# A minibinder against 2-C-methyl-D-erythritol 2,4-cyclodiphosphate synthase

Target sequence: MRIGLGYDVHKLTEDRKLIIGGVEIPHDKGLLGHSDADVLIHAIMDSILGALALGDIGKHFPDTDEEYKGADSMKLLEHVYNLITSKGYKIGNIDSTIIAQSPKMAPYIESMRSNISKVLNTDIDNINIKATTEEGLGFTGAKQGIASQSICLLLLTSQNN

Starting binder: GDDEDELMERAVQDIRDFLRRNGIEENVTITVSRFEDSLSMSASFDEEVSAADALKAARAIQAKMEELMAAVLAARAARRS

Here is the predicted structure of the unmutated complex.
């Protein structure tokens, strides 16, 4: 088994949609980034890449590459999944946290879990997502950004000799 | 810039110091980089690292990355003045 950890953070800004876990969430600000800036998906991608010591999301999807401008992070997640399956690994389970003062994430978590489990070809019960705040403290508590952390367990797929 | 690189290097060293105090430094590889005007971190844990130790590391890393992001933003603001 292999364990990886990912952490990503994006600044909140005007005139962007807030997309987290592939879900558009009503809010007056969105996250700044070259892609759709889906901070949860990016943290999950970093955890998966980390589990196999493959570096981070910036190595694989540079923000200078026009191909990824405006990209749907769920498609980027699919690329990462295909990479690990090509190396003989499958998702064991994922435990992720969204760190945001606002908006409330609870109404959207089940949809996020559904979106992610479909892309990662795993049972929804293997995808856990939690939301927490910094209780008004720090960068996220001051509503300047949203962060996410993810821990991922990868398992070898069964192989016949 | 160079200021941010020094801040990032210090954060990585602080994380490695935490990992050393917990006896797992040699079993963990970490990468911290700039991504989309923000920060990204990825860590790899060898099979010898327990899930419990990985979770302890995750909380310490979260706290350090929050501090790092605040410091990077402050450095960027100082350059604009």
């Amino acid at each position: 088994m292999r364990i990886g950890l990912g952490y990503d953070v994006h600044k909140l800004t005007e005139d962007r949609k807030l997309i987290i876990g592939g879900v558009e969430i009503p809010h007056d600000k969105g996250l700044l980034g070259h892609s759709d800036a889906d901070v949860l998906i990016h943290a999950i991608m970093d955890s998966i890449l980390g589990a196999l010591a493959l570096g981070d999301i910036g190595k694989h999807f540079p923000d200078t590459d026009e191909e990824y401008k405006g990209a749907d992070s769920m498609k980027l997640l699919e690329h990462v999944y295909n990479l690990i399956t090509s190396k003989g690994y499958k998702i064991g389970n994922i435990d992720s946290t969204i760190i945001a003062q606002s908006p409330k994430m609870a109404p959207y978590i089940e949809s996020m879990r559904s979106n992610i489990s479909k892309v990662l070809n795993t049972d929804i019960d293997n995808i856990n997502i939690k939301a927490t705040t910094e209780e008004g403290l720090g960068f996220t508590g001051a509503k300047q950004g949203i962060a996410s952390q993810s821990i991922c367990l990868l398992l070898l797929t069964s192989q016949n000799n | 810039g160079d200021d941010e690189d020094e801040l990032m290097e210090r954060a990585v060293q602080d994380i490695r110091d935490f990992l050393r105090r917990n006896g797992i430094e040699e079993n963990v590889t970490i990468t911290v980089s700039r991504f989309e005007d923000s920060l990204s971190m990825s860590a790899s844990f060898d099979e010898e690292v327990s899930a419990a130790d990985a979770l302890k590391a995750a909380r310490a890393i979260q706290a350090k990355m929050e501090e790092l992001m605040a410091a990077v933003l402050a450095a960027r603001a100082a350059r604009r003045s």

All structures here were predicted, and every verdict on binding came from scoring those modelled interfaces, not from measurement.

## The second helix and the loop between the strands

The first candidate combined A54M and A70E in the binder's second helix and was predicted to strengthen binding. Neither alanine had touched the target consistently. M54 now reached target I3, while E70 lay against target F139 and hydrogen-bonded to its backbone. The helix had plausibly gained a hold at each end, though the two contributions could not be separated. This became the incumbent.

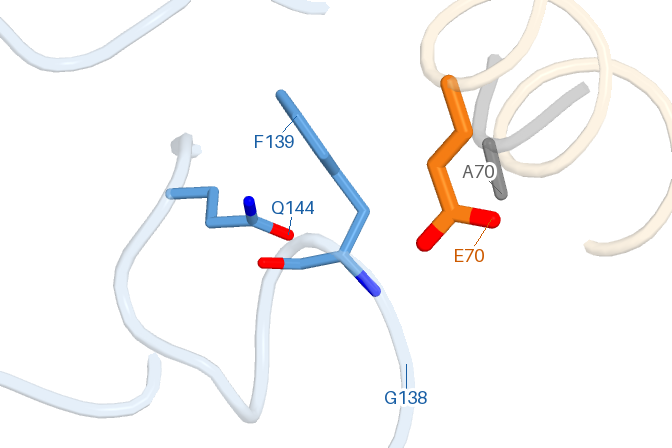
A70E beside target G138, F139 and Q144, with the old side chain in gray, the new one in orange and target residues in blue. Throughout, dashed lines are the polar contacts of just the one model drawn; only those that persist from model to model count as bonds in the text.

E36M, S38F, A58V and E66Q together were predicted to impair binding severely and were dropped. Binder E36 had hydrogen-bonded to target H34 and S35, which methionine's side chain could not be expected to reproduce, and binder S38 had sat against target H10. The new complex could not be modelled reliably, so no single swap could be blamed.

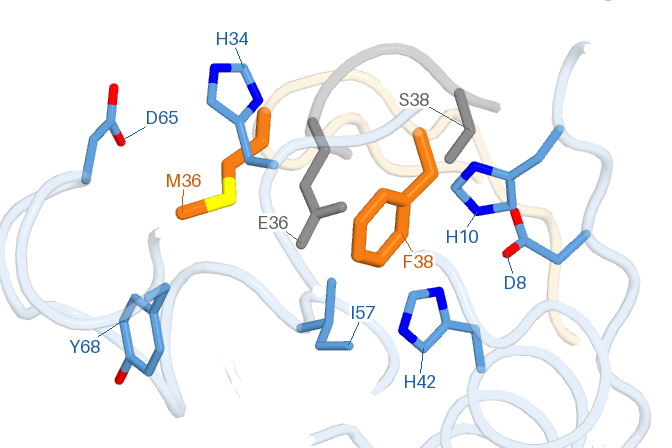
E36M and S38F near target D8, H10, H34 and H42.

A candidate carrying E36Y, A43H, Q62I and E70F also fell far below the incumbent by the score. It replaced both hydrogen-bonding glutamates with aromatics, put a ring where binder A43 paired with target L5, and altered the side chain that met target Y7 and I99. Again no trustworthy placement emerged, leaving the cause open, and the incumbent stayed.

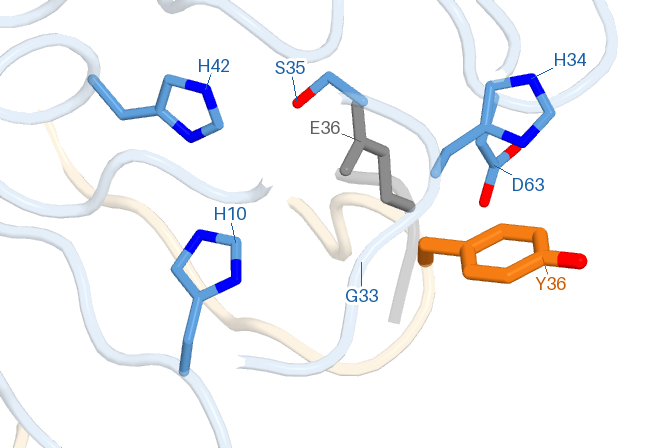
E36Y beside target H10, G33, H34 and S35.

## The paired strand and its neighbours

A43L with M65V was predicted to be strongly deleterious and was discarded. Binder L43 kept the backbone pairing with target L5 and added side-chain contact, and V65 still touched target Y7. However, binder M41 lost target L5, and binder F35 and E66 lost target F61 and F139, respectively. Leucine may have crowded the seam between the strands, or the shorter, branched valine may have supported the helix less well.

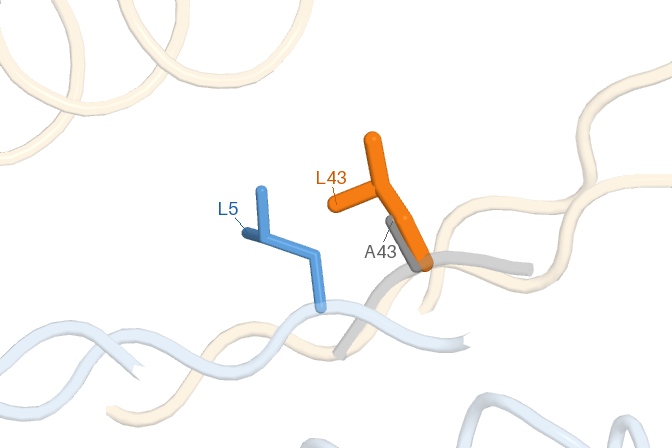
A43L next to target L5.

T31A, in the binder's first strand, was predicted to be neutral and was not kept. The threonine's hydrogen bond to target D56 gave way to simple contact with target G55. Meanwhile the backbone of binder S33 picked up a bond to D56, which may have compensated.

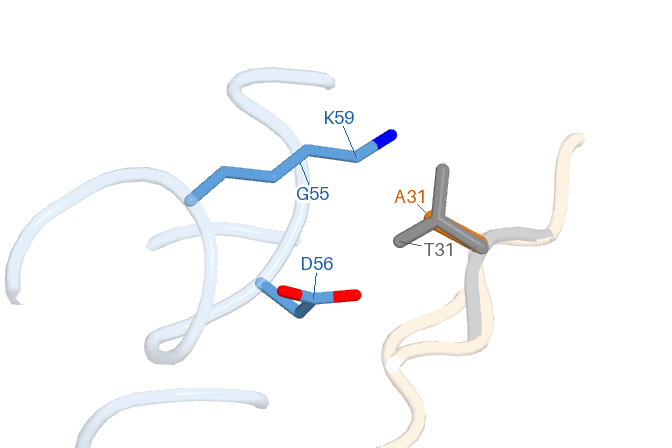
T31A near target G55, D56 and K59.

Reversing a charge on the helix with E70R made no appreciable difference in silico, and E70 stayed. Arginine lost the hydrogen bond to the backbone of target F139 but still lay against that residue. Both side chains have a stretch of methylenes to offer a ring, so that contact probably mattered more than the charge at the tip.

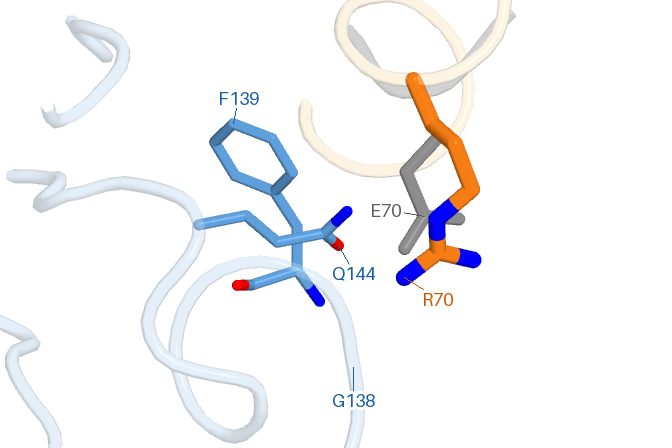
E70R near target G138, F139 and Q144.

Two swaps in the binder's second strand, S40P and A43G, were predicted to weaken binding sharply and were rejected. Serine had hydrogen-bonded to target D46, whereas proline only touched target D8 and I57. G43 still paired with target L5, but binder F35 lost target H42, I57 and F61. Proline and glycine are both poor strand formers, and either could have unsettled the strand and the loop leading into it.

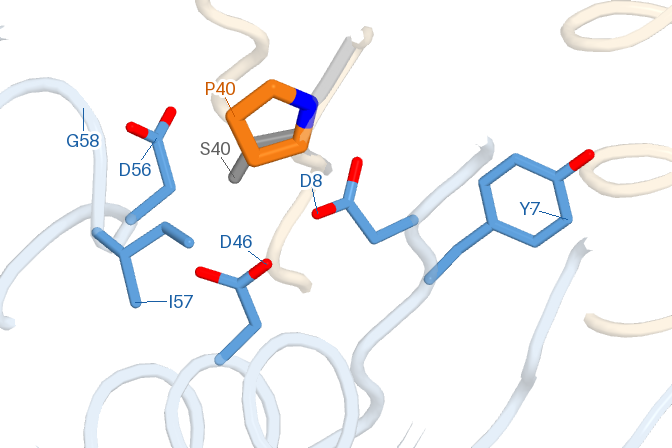
S40P among target D8, D46, D56 and I57.

On its own, S38D underperformed the incumbent by a wide margin in silico and was set aside. Serine had simply rested against target H10. Aspartate made hydrogen bonds to target H10 and H42, but it also brought its carboxylate close to that of target D8, and nearby binder F35 lost target F61. Repulsion between the acids probably outweighed the new bonds.

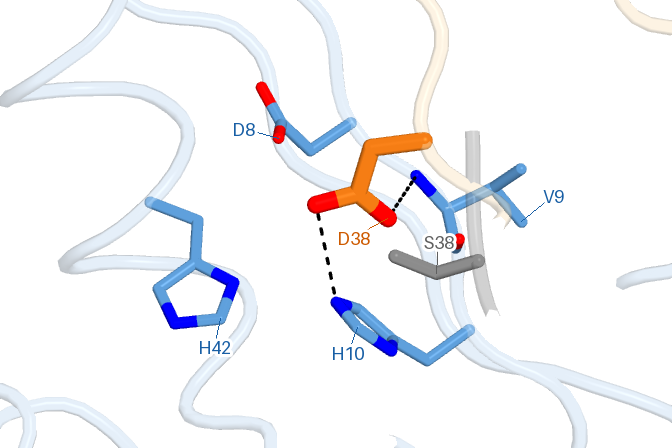
S38D beside target D8, H10 and H42.

The pair S42P and E47S was predicted to impair binding greatly and went no further. Binder E47 had only grazed target M1, so there was little to lose there. Binder S42, by contrast, had hydrogen-bonded to the backbone of target D46, G50 and G55. Proline stayed in contact with target D46 and D56 but made none of those bonds, which made it the likelier culprit.

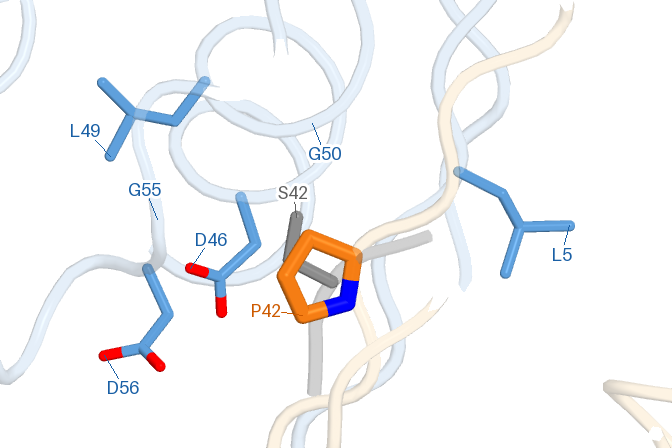
S42P among target D46, G50, G55 and D56.

## The first strand, the loop and the sheet's faces

F35I with M54F was inferior by the score, and the incumbent stood. Binder F35 had spread across target H42, I57, G58 and F61. The smaller isoleucine met only target G58 and D63, and its neighbour, binder E36, lost its bonds to target S35. F54 kept target I3 and added I151, apparently without offsetting the looser loop.

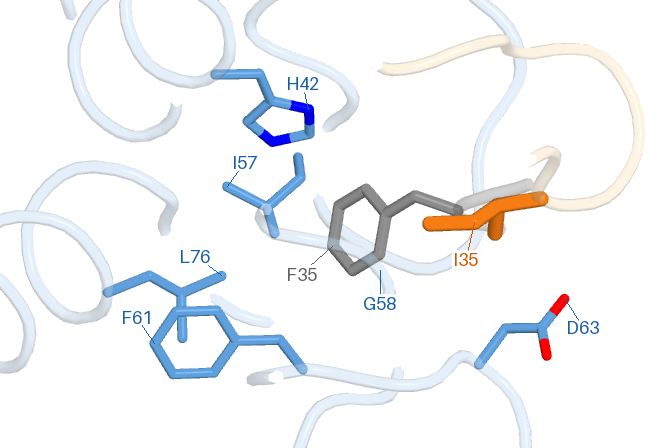
F35I near target H42, I57, G58, F61 and D63.

The single swap T31S was predicted to improve binding and became the incumbent. Serine kept the hydrogen bond to target D56, added one to target K59 and touched target G55. The backbones of binder V32 and S33 also gained bonds to D56. Since alanine had been neutral, removing bulk was evidently not enough. Shedding the methyl while keeping the hydroxyl may have let the strand settle against this polar target loop.

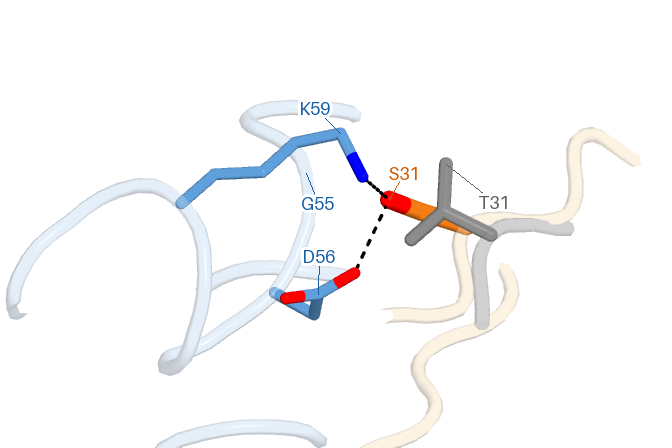
T31S near target G55, D56 and K59.

L39Y and L73F were together predicted to be neutral and were not carried forward. Binder Y39 only brushed target Y7, D8 and V9, as leucine had, and F73 met the same target K11 and F139 as before. The larger rings found no new partners.

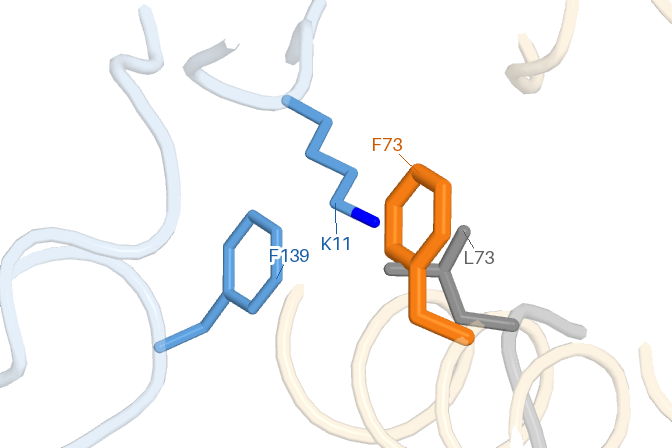
L73F beside target K11 and F139.

A candidate with V32I, L39A, M41A and S44L outperformed the incumbent in silico and replaced it. Binder I32 kept its backbone bonds to target D56 and K59. A41 gave up side-chain contact with target Y7 but remained paired to its backbone, A39 paired with target V9, and binder D37 extended the pairing to target K11. L44 traded serine's bond to target G50 and contact with A53 for contact with target A51. Smaller side chains may have let the strands close up over a longer stretch, though no swap was tested alone. Binder F35 lost target H42 and F61, and binder S31 its bond to target K59, so those contacts seemed dispensable.

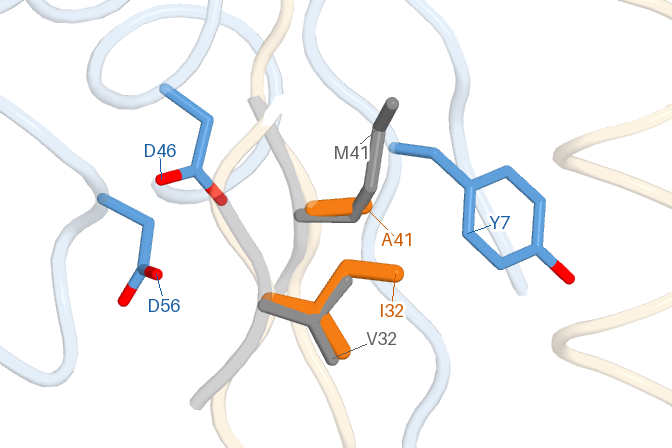
M41A and V32I with target Y7, D46 and D56.

## The flanks of the interface

I32L, L44M, E66H and M69F were collectively predicted to weaken binding and were not retained. Locally they looked reasonable. Binder L32 kept its backbone bonds, M44 spread over target G50, A51 and A53, and F69 added target H10 and K11. H66 replaced a like-charge encounter with target E134 by a hydrogen bond. But binder A58 and Q62 lost their bonds to target Q149 and E134, respectively, and binder I61 moved from target Y7 to L5, suggesting that the helix had shifted.

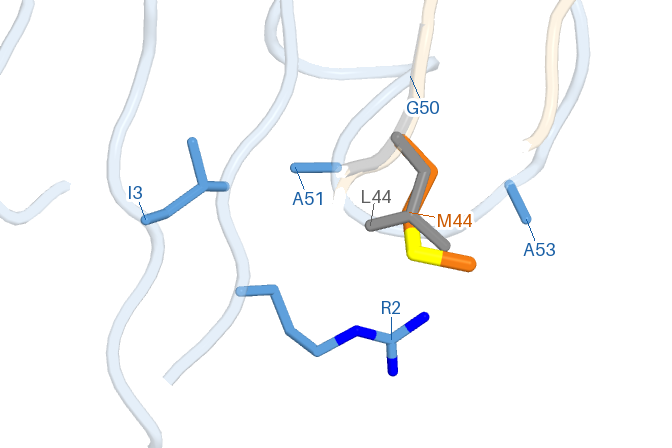
L44M near target G50, A51 and A53.

The combination of F35R, S40N, L44A and L73D scored level with the incumbent, which was kept. Binder R35 exchanged contact with target I57 and G58 for a salt bridge to target D63 and a bond to the backbone of target F61. N40 hydrogen-bonded to target D46 as well as D56, and A44 touched target A53 instead of A51. D73 left target F139 but formed a salt bridge with target K11. The polar gains may have roughly balanced the lost hydrophobic contact.

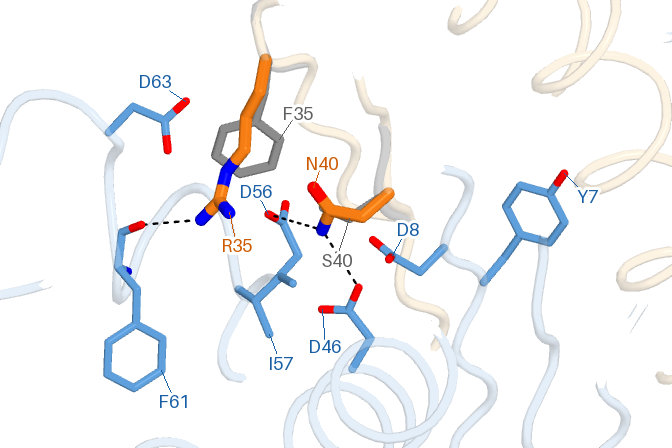
S40N and F35R with target D46, D56, F61 and D63.

T29D with E66M was predicted to be deleterious and was dropped. Binder T29 had made no lasting contact, and D29 scarcely reached target A53. M66 removed the charge near target E134 and lay against target F139 and T140, yet binder A58 again lost its bond to target Q149. The contacts did not clearly explain the decline.

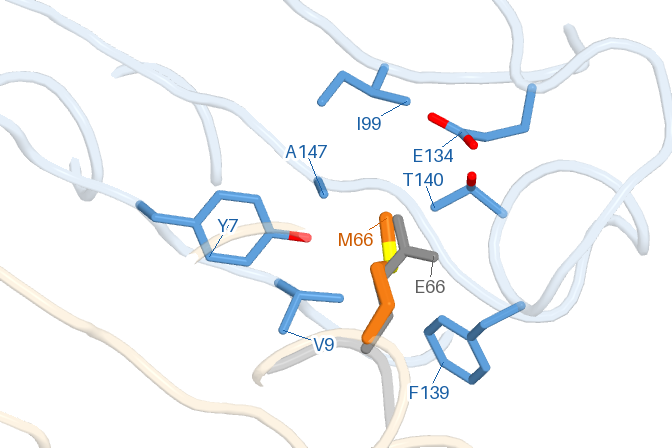
E66M near target E134, F139 and T140.

## What this target wants from a binder

The best design carried T31S, V32I, L39A, M41A, S44L, A54M and A70E. It was far superior to the start by the score, and its interface was predicted with confidence.

Final binder: GDDEDELMERAVQDIRDFLRRNGIEENVTISISRFEDSASASALFDEEVSAADMLKAARAIQAKMEELMEAVLAARAARRS

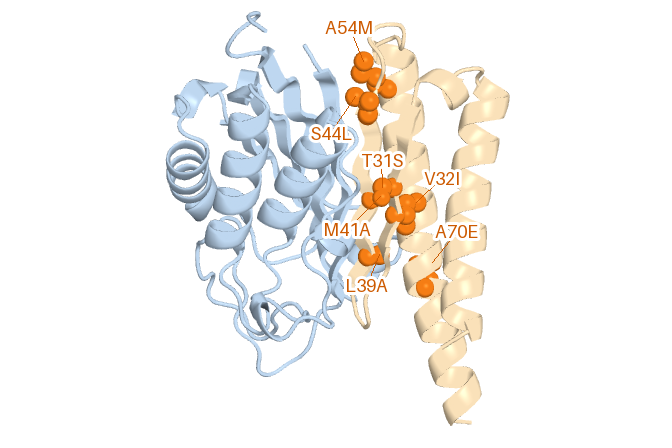
The whole final complex, with the target in pale blue, the binder in pale orange and the side chains that differ from the start as orange spheres.

The predictions favored a binder that extended the target's sheet, with binder D37, A39, A41, A43 and F45 paired to target K11, V9, Y7, L5 and I3. Alanine suited binder positions 39, 41 and 43. Every candidate with proline at 40 or 42, or with histidine, leucine or glycine at 43, fared much worse, although each carried other swaps too.

Around target D56, the models favored small polar side chains, with serine at binder 31, 33, 40 and 42. T31S was the only gain traced to a single swap. The clearest thing to avoid was an aspartate at binder 38, next to target D8. In the loop, E36 was never replaced without a large predicted loss, again only in combinations, and position 35 seemed to accept a ring or an arginine more readily than isoleucine.

Along the helix, the favored arrangement put binder M54 against target I3, binder I61, Q62 and M65 against target Y7, and binder M69, E70 and L73 around target F139. Position 70 tolerated a long side chain of either charge, and 73 appeared permissive. Binder E66 looked poorly matched to target E134, but all three candidates that replaced it, each with other swaps, scored lower, so the predictions favored leaving it in place.